Editing an antibody against a Nocardioides winged helix protein

The target was a winged helix-turn-helix domain-containing protein from Nocardioides.

Target sequence (residues named without a prefix): MWEVQDVRLDPSTRRVWRGADEVVLSRKEFDLVHALISRAGEIVTRDELMRDVWHTSFWSSSKTIDVHLGWVRRKLGDDTRRPTLITTIRGRGLRFEVSAPVHGRASV

Starting antibody Fv (heavy chain H: and light chain L:, each numbered sequentially): VH: QVQLQQSGAELVKPGASVKISCKASGVTFTDHSINWVKQRPGKGLEWIGQIEPLDDVTNYNGKFKGKATLTADKSSSTAYMQLSSLSSEDSAVYFCARSNPSLGSGIFDYWGQGTSVTVSS VL: DIQMTQTTSSLSASLGDRVTISCRASQDIYNKLNWYQQKPDGTVKLLIYYASDLQSGVPSRFSGSGSGTDYSLTISNLEQEDIATYFCQQRYSRVRTFGGGTKLEIK

Folding the sequences together gives this model.
């Protein structure tokens, strides 16, 4: 069982909660959150996510990550403009935040 | 070629602090995390924590919170670990290592030479 | 924390032998398992990542296998330069943990 902020994830049952509410994720959405929350606070690269979630080391585009991230943010109630759970680190990858970050304006 | 050059051996008294450096070359400093690992004689390896030089975000092994403080200086491509309130249990060799961004987080493909810290009792 | 166990702390073998070093995780680590070599002079080198992927520049006599909780490093045609201590390490969790090491000596 992983618990970071108010998100809980159980790999054995493939169940996820935001606070008291269970959240139903697709298979890929679950695998995306699982790959990030297990290493919360670290930047997980797009190459690693493609390997861990989509089981490929050979890809021309990682747009499927962004599509699934959008669905995950919506289902977990994370803000796509100023996320508190999963942040995009441009040019590096994604990070599940250990605590809600204090973001400056987008111009930083 | 990536190189991680650590500062020299330290002989220190109990209760003091020490700061170990790890200078990276042959790589863009902000493209990877710097990790620190402790090795005591006859003991295994213990991961202390990591720092992301890009945004100074740190992650610590809970065992080392309050003991180790990780910082980075982008202008000199150098990561630092400060160890505080030293005791005999802190006598060890300390390594810095990078996570290779192309292989994945937590895969340490280059290691520094190690820094011996000896706490005299 | 995920405990990594190498039950064999030291191993003695002859040149040309095939040796296998075992590593067990306290839970599934989803093949996120690395192997490192530490030479007697203290230098550390990555051998294997993702349980079975060979790092660039590492001789093909090194191989990794396993899944779930049980992993192995195999060295075929043992050579003198293979005198070292071998560590497994999991990277599934944010808190990385290492096995206790297996010291390899050549008779």
């Amino acid at each position: 069982m992983w618990e970071v902020q108010d998100v809980r994830l159980d790999p054995s049952t493939r169940r996820v909660w935001r606070g008291a509410d269970e959240v139903v994720l697709s298979r890929k959405e679950f695998d995306l959150v699982h790959a990030l929350i297990s290493r919360a606070g670290e930047i997980v690269t797009r190459d690693e996510l493609m390997r861990d979630v989509w089981h490929t080391s050979f890809w021309s585009s990682s747009k499927t990550i962004d599509v699934h991230l959008g669905w995950v943010r919506r289902k977990l109630g994370d803000d796509t403009r100023r996320p508190t759970l999963i942040t995009t680190i441009r040019g590096r990858g994604l990070r599940f935040e250990v605590s809600a970050p204090v973001h400056g304006r987008a111009s930083v | 070629q990536v190189q991680l050059q650590q500062s020299g051996a330290e002989l220190v008294k109990p209760g003091a602090s020490v700061k170990i450096s790890c200078k990276a070359s042959g790589v863009t400093f902000t493209d990877h995390s710097i990790n620190w690992v402790k090795q005591r004689p006859g003991k295994g390896l213990e991961w202390i924590g990591q720092i992301e030089p890009l945004d100074d975000v740190t992650n610590y092994n809970g065992k080392f919170k309050g003991k180790a403080t990780l910082t980075a200086d982008k202008s000199s491509s150098t990561a630092y670990m400060q160890l505080s309130s030293l005791s005999s249990e802190d006598s060890a060799v300390y390594f810095c290592a990078r996570s290779n961004p192309s292989l994945g987080s937590g895969i340490f493909d280059y290691w520094g030479q190690g820094t011996s810290v000896t706490v005299s009792s | 924390d995920i405990q990594m166990t190498q039950t064999t702390s030291s191993l003695s073998a002859s040149l040309g032998d095939r040796v296998t070093i075992s590593c067990r995780a306290s839970q599934d680590i989803y093949n996120k398992l690395n192997w490192y070599q530490q030479k007697p002079d203290g230098t550390v080198k990555l051998l294997i990542y993702y349980a079975s992927d060979l790092q660039s520049g590492v001789p093909s006599r090194f191989s990794g296998s396993g899944s779930g909780t049980d992993y192995s490093l195999t060295i075929s045609n043992l050579e003198q330069e293979d005198i070292a201590t071998y560590f497994c390490q999991q990277r599934y969790s944010r808190v990385r943990t290492f096995g206790g090491g297996t010291k390899l000596e050549i008779k």

All structures and binding effects here were predicted by a model, and experiments might show otherwise.

After H:Asp31 to Glu and H:Asn59 to Ala, the first candidate was predicted to hold the target more loosely than the start, which remained the working design. H:Asn59 had rested against the target's loop residue Gly41 and hydrogen-bonded to its backbone, whereas alanine made no lasting contact. H:31 only grazed Arg92 either way, so the missing amide was the likelier cause.

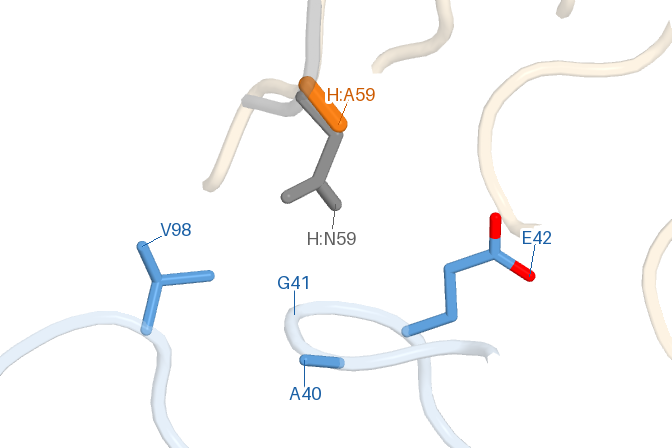
H:Asn59 to Ala near Gly41 and Glu42, with the old side chain gray, the new one orange and target residues blue. Only one of the repeated predictions is pictured each time, with dashes for its possible hydrogen bonds; the discussion ignores those that don't recur across predictions.

The next candidate, H:Glu52 to Gln with L:Asp53 to Ser, bound more weakly in the model and was dropped. The acids had formed salt bridges with Arg92 and Arg51, respectively. Serine lost contact, while glutamine hydrogen-bonded to the backbone of Gly41 and Ile43, which apparently could not make up for the lost charge pairing.

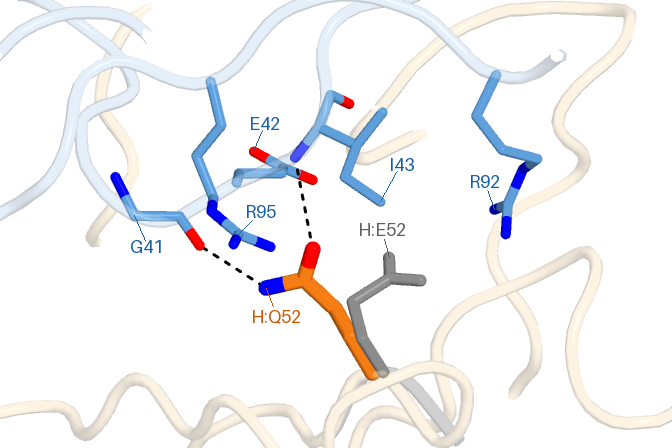
H:Glu52 to Gln beside Gly41, Ile43 and Arg92.

L:Tyr50 to Phe and L:Asp53 to Gln yielded a far looser predicted binder, and neither was kept. Phenylalanine still lay against Arg51 but lacked the hydroxyl that had bonded to the target's Asp52, and glutamine gave up the Arg51 salt bridge. This helical patch seemed to need polar partners as well as a ring.

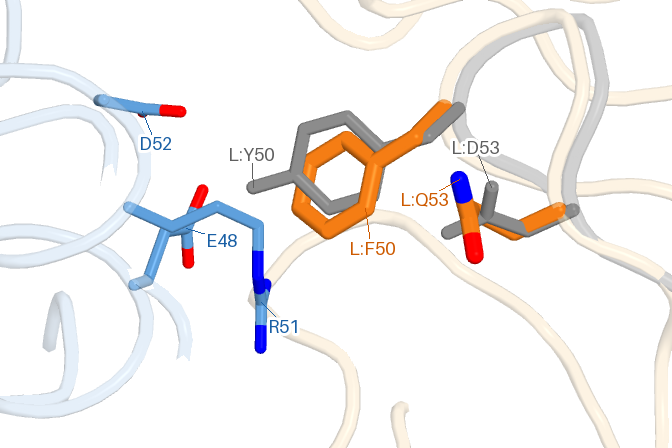
L:Tyr50 to Phe and L:Asp53 to Gln near the target's Arg51 and Asp52.

Swapping H:Pro101 to Val and L:Arg94 to Thr gave a stronger predicted binder, which became the working design. Proline had only brushed Thr45, whereas valine settled against Arg92. Threonine preserved the backbone hydrogen bond to Ser38 and the contact with Arg39, left Glu42, and added hydrogen bonds to the backbone of Arg39 and Ala40. Either edit could have helped, as could removing a positive charge beside Arg39.

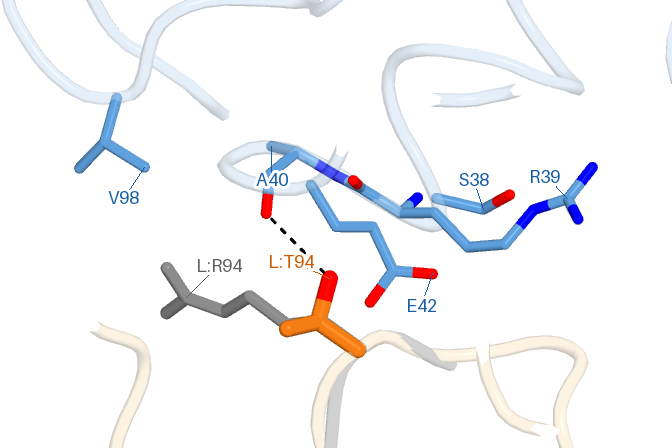
L:Arg94 to Thr alongside Ser38, Arg39 and Ala40.

Under L:Lys32 to Leu and L:Tyr50 to Asn, computed affinity fell sharply, and the working design stood. Lysine had formed a salt bridge with the target's Asp52, while tyrosine had hydrogen-bonded to it and leaned on Arg51. The candidate could not be placed reliably on the target, so losing these interactions was only a plausible explanation.

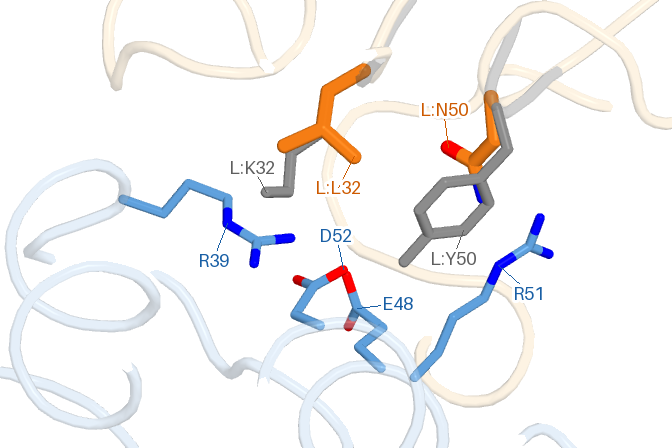
L:Lys32 to Leu and L:Tyr50 to Asn, overlaid on the earlier pose near the target's Arg39, Arg51 and Asp52.

For the candidate with H:Asn59 to Gln and H:Gly104 to Ser, predicted binding strength shrank greatly, and both edits were discarded. No dependable pose emerged. The longer amide may have fitted poorly against Gly41, or serine may have disturbed a loop where glycine, hardly touching Glu48, allowed a tight turn.

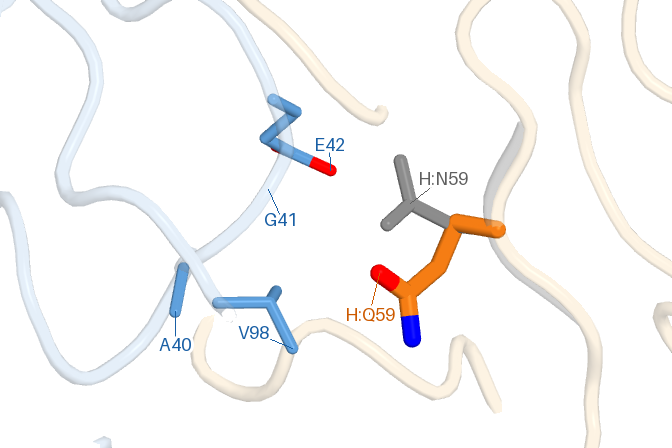
H:Asn59 to Gln, overlaid on the earlier pose near Gly41 and Glu42.

After H:Gly104 to Asn and L:Tyr30 to Ile, the modelled antibody held on far more loosely than the working design, which was retained. It also sat differently on the target. L:Tyr30 had rested on His34, but isoleucine ended up grazing Arg92, and asparagine only skimmed the target's Arg39 and Asp52. Losing either the ring or glycine's flexibility could have prompted the move.

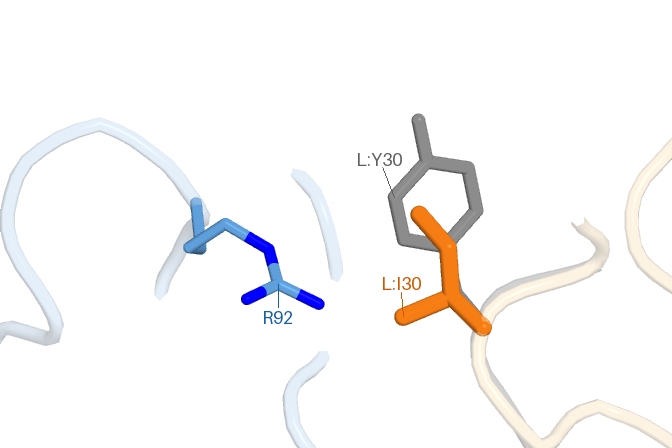
L:Tyr30 to Ile near Arg92, with the earlier binder overlaid on the new pose.

Evaluated together, H:Glu52 to Asp and H:Leu54 to Ile gave stronger predicted binding and were carried forward. The shorter acid kept the Arg92 salt bridge while giving up contact with Ile43. Isoleucine nestled against Ile89 and Arg92, strand residues that leucine had scarcely reached. The pair probably improved the fit around Arg92 without sacrificing charge.

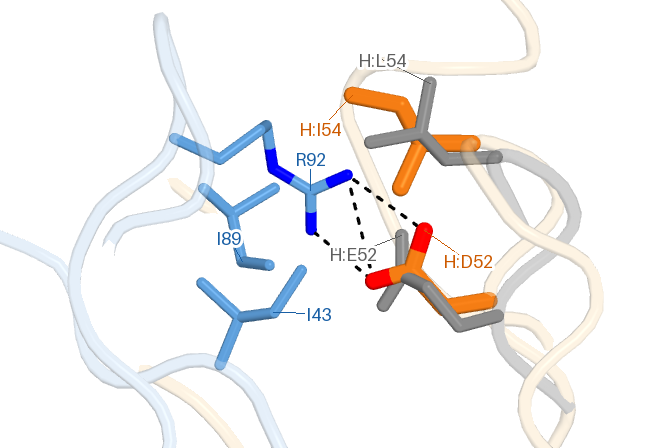
H:Glu52 to Asp and H:Leu54 to Ile among Ile43, Ile89 and Arg92.

H:Asn100 to Pro and L:Arg96 to Lys, applied to that design, yielded a tighter computed binder that replaced it. H:100 had no steady contact before or after. Lysine kept the Glu42 salt bridge but lay near the like-charged Arg39. Elsewhere, L:Lys32 no longer sat close to Arg39, and the backbone hydrogen bond of H:Ser105 moved from Glu48 to Arg39. These contacts did not clearly explain the gain, though proline may have stiffened its loop usefully.

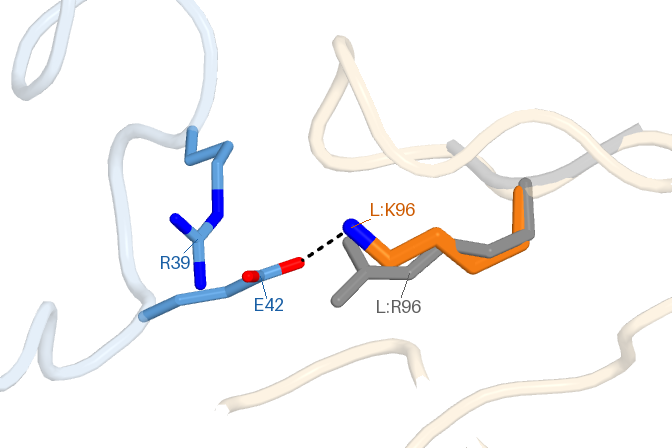
L:Arg96 to Lys near Arg39 and Glu42.

With H:Ile54 to Leu and L:Tyr92 to Arg swapped in, the candidate ended up a far weaker predicted binder and was set aside. Leucine still met Arg92. L:Tyr92 had both packed against and hydrogen-bonded to Trp2, His34 and Ser38, whereas arginine offered only hydrogen bonds to His34 and Ser38. The pose shifted, parting L:Tyr30 from His34 and L:Asp53 from Arg51, which suggested that the ring had helped seat the light chain.

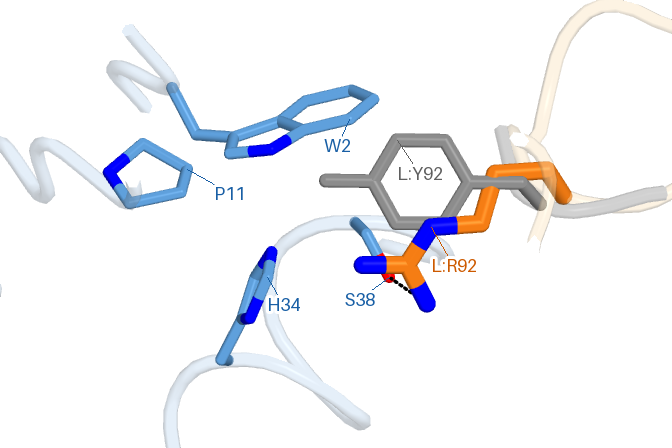
L:Tyr92 to Arg beside Trp2, His34 and Ser38.

Under H:Asp52 to Glu and L:Asp53 to Gln, predicted affinity went down, leaving the working design unchanged. Glutamate kept the Arg92 salt bridge and regained Ile43, but glutamine lost hold of Arg51. That loss was the likelier cause, in line with the earlier candidates that neutralized L:Asp53.

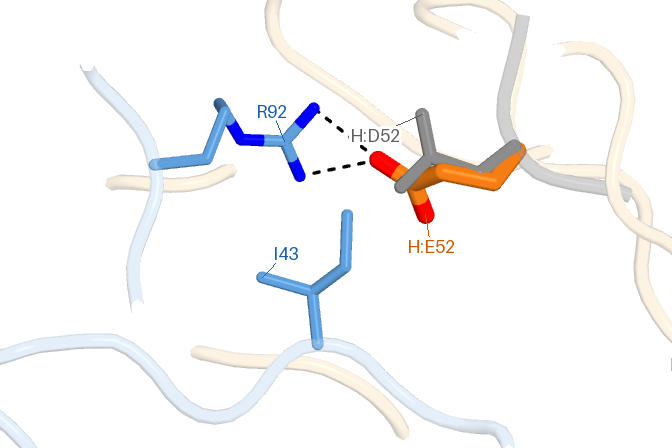
H:Asp52 to Glu near Ile43 and Arg92.

For the H:Val101 to Pro and L:Thr94 to Arg candidate, modelled binding strength shrank, so valine and threonine stayed. Proline surrendered the packing against Arg92, and arginine lost the hydrogen bond to the Ala40 backbone. This reversal supported the earlier pair without showing which member mattered more.

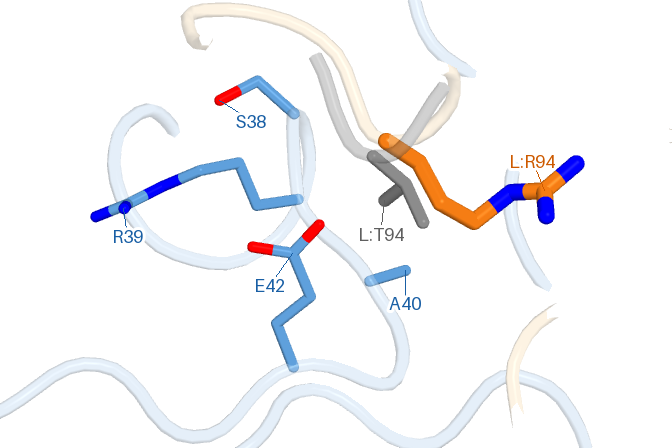
L:Thr94 to Arg alongside Ser38, Arg39 and Ala40.

After H:Ser105 to Asp and L:Tyr50 to Leu, the antibody was expected to grip far more loosely, and neither edit was adopted. With no trustworthy pose, the reasons could only be inferred. Serine had hydrogen-bonded to Glu42, which would tend to repel aspartate, and leucine could not supply tyrosine's hydrogen bond to the target's Asp52.

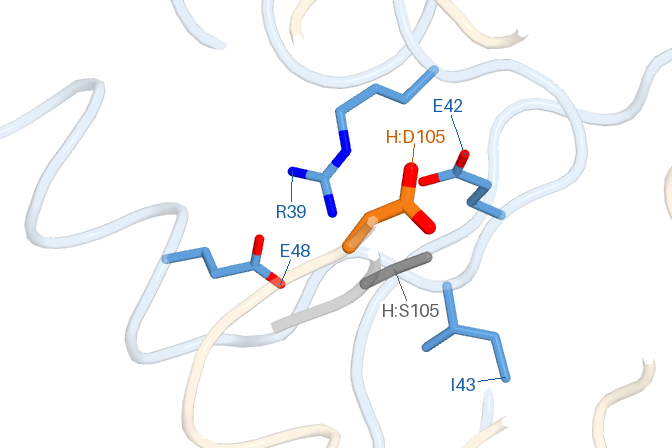
H:Ser105 to Asp, overlaid on the earlier pose near Arg39, Glu42 and Glu48.

A candidate pairing H:Asn59 to Ser with H:Ser105 to Asp bound far more weakly in the model and was rejected. Again the pose was uncertain. L:Tyr50 was intact this time, adding to the suspicion against an acid near Glu42, although the shorter serine at H:59 might also have failed to reach Gly41.

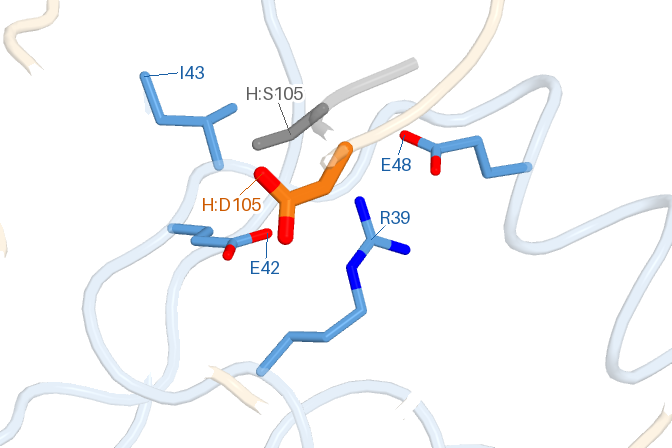
H:Ser105 to Asp in this candidate, overlaid on the earlier pose near Glu42, Ile43 and Glu48.

H:Ser105 to Thr and L:Ser93 to Thr yielded a binder predicted to be about equivalent to the working design, and were not carried forward. H:Thr105 kept the backbone hydrogen bond to Arg39 and still lay against Glu42, but traded its Glu42 hydrogen bond for one to the Ile43 backbone. L:93 touched Trp2 either way. Both sites appeared to have room for an extra methyl group.

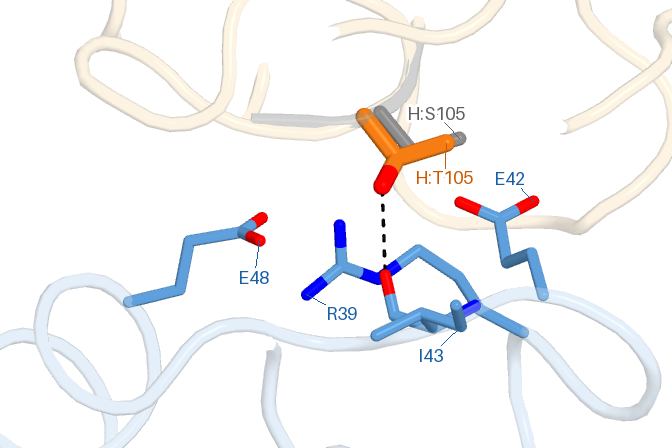
H:Ser105 to Thr near Arg39, Glu42 and Ile43.

The best design overall carried H:Glu52 to Asp, H:Leu54 to Ile, H:Asn100 to Pro, H:Pro101 to Val, L:Arg94 to Thr and L:Arg96 to Lys. It was predicted to bind far better than the start, with a confidently modelled interface.

Final sequence: VH: QVQLQQSGAELVKPGASVKISCKASGVTFTDHSINWVKQRPGKGLEWIGQIDPIDDVTNYNGKFKGKATLTADKSSSTAYMQLSSLSSEDSAVYFCARSPVSLGSGIFDYWGQGTSVTVSS VL: DIQMTQTTSSLSASLGDRVTISCRASQDIYNKLNWYQQKPDGTVKLLIYYASDLQSGVPSRFSGSGSGTDYSLTISNLEQEDIATYFCQQRYSTVKTFGGGTKLEIK

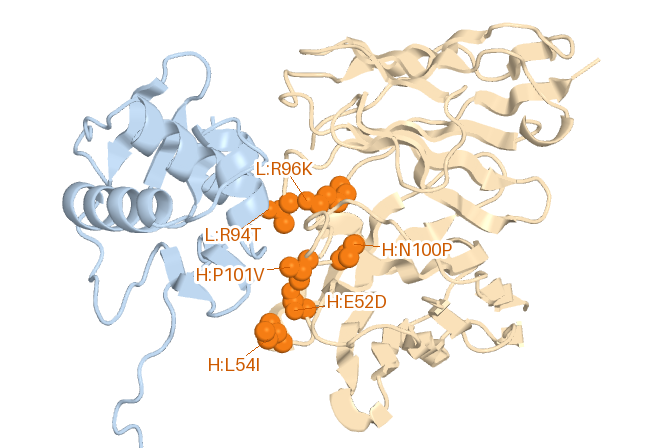
The final complex, with the target pale blue, the binder pale orange and side chains that differ from the start as orange spheres.

Because edits always came in pairs, preferences at single positions remained inferences. The predictions favored acids facing the target's arginines: H:Asp52 at Arg92, L:Asp53 at Arg51 and the unedited H:Asp55 at Arg95. Conversely, L:Lys32, L:Arg91 and L:Lys96 met the target's Asp52, Glu48 and Glu42, respectively. The models also favored branched hydrophobic residues at H:54 and H:101 against Arg92, and tyrosines at L:30, L:50 and L:92 against the helical surface. Along Ser38 to Glu42, they preferred compact hydrogen-bonding residues: H:Asn59, L:Thr94, and serine or threonine at H:105. They argued against neutralizing L:Asp53, replacing those tyrosines or H:Asn59, adding a side chain at H:Gly104, or placing an acid at H:105.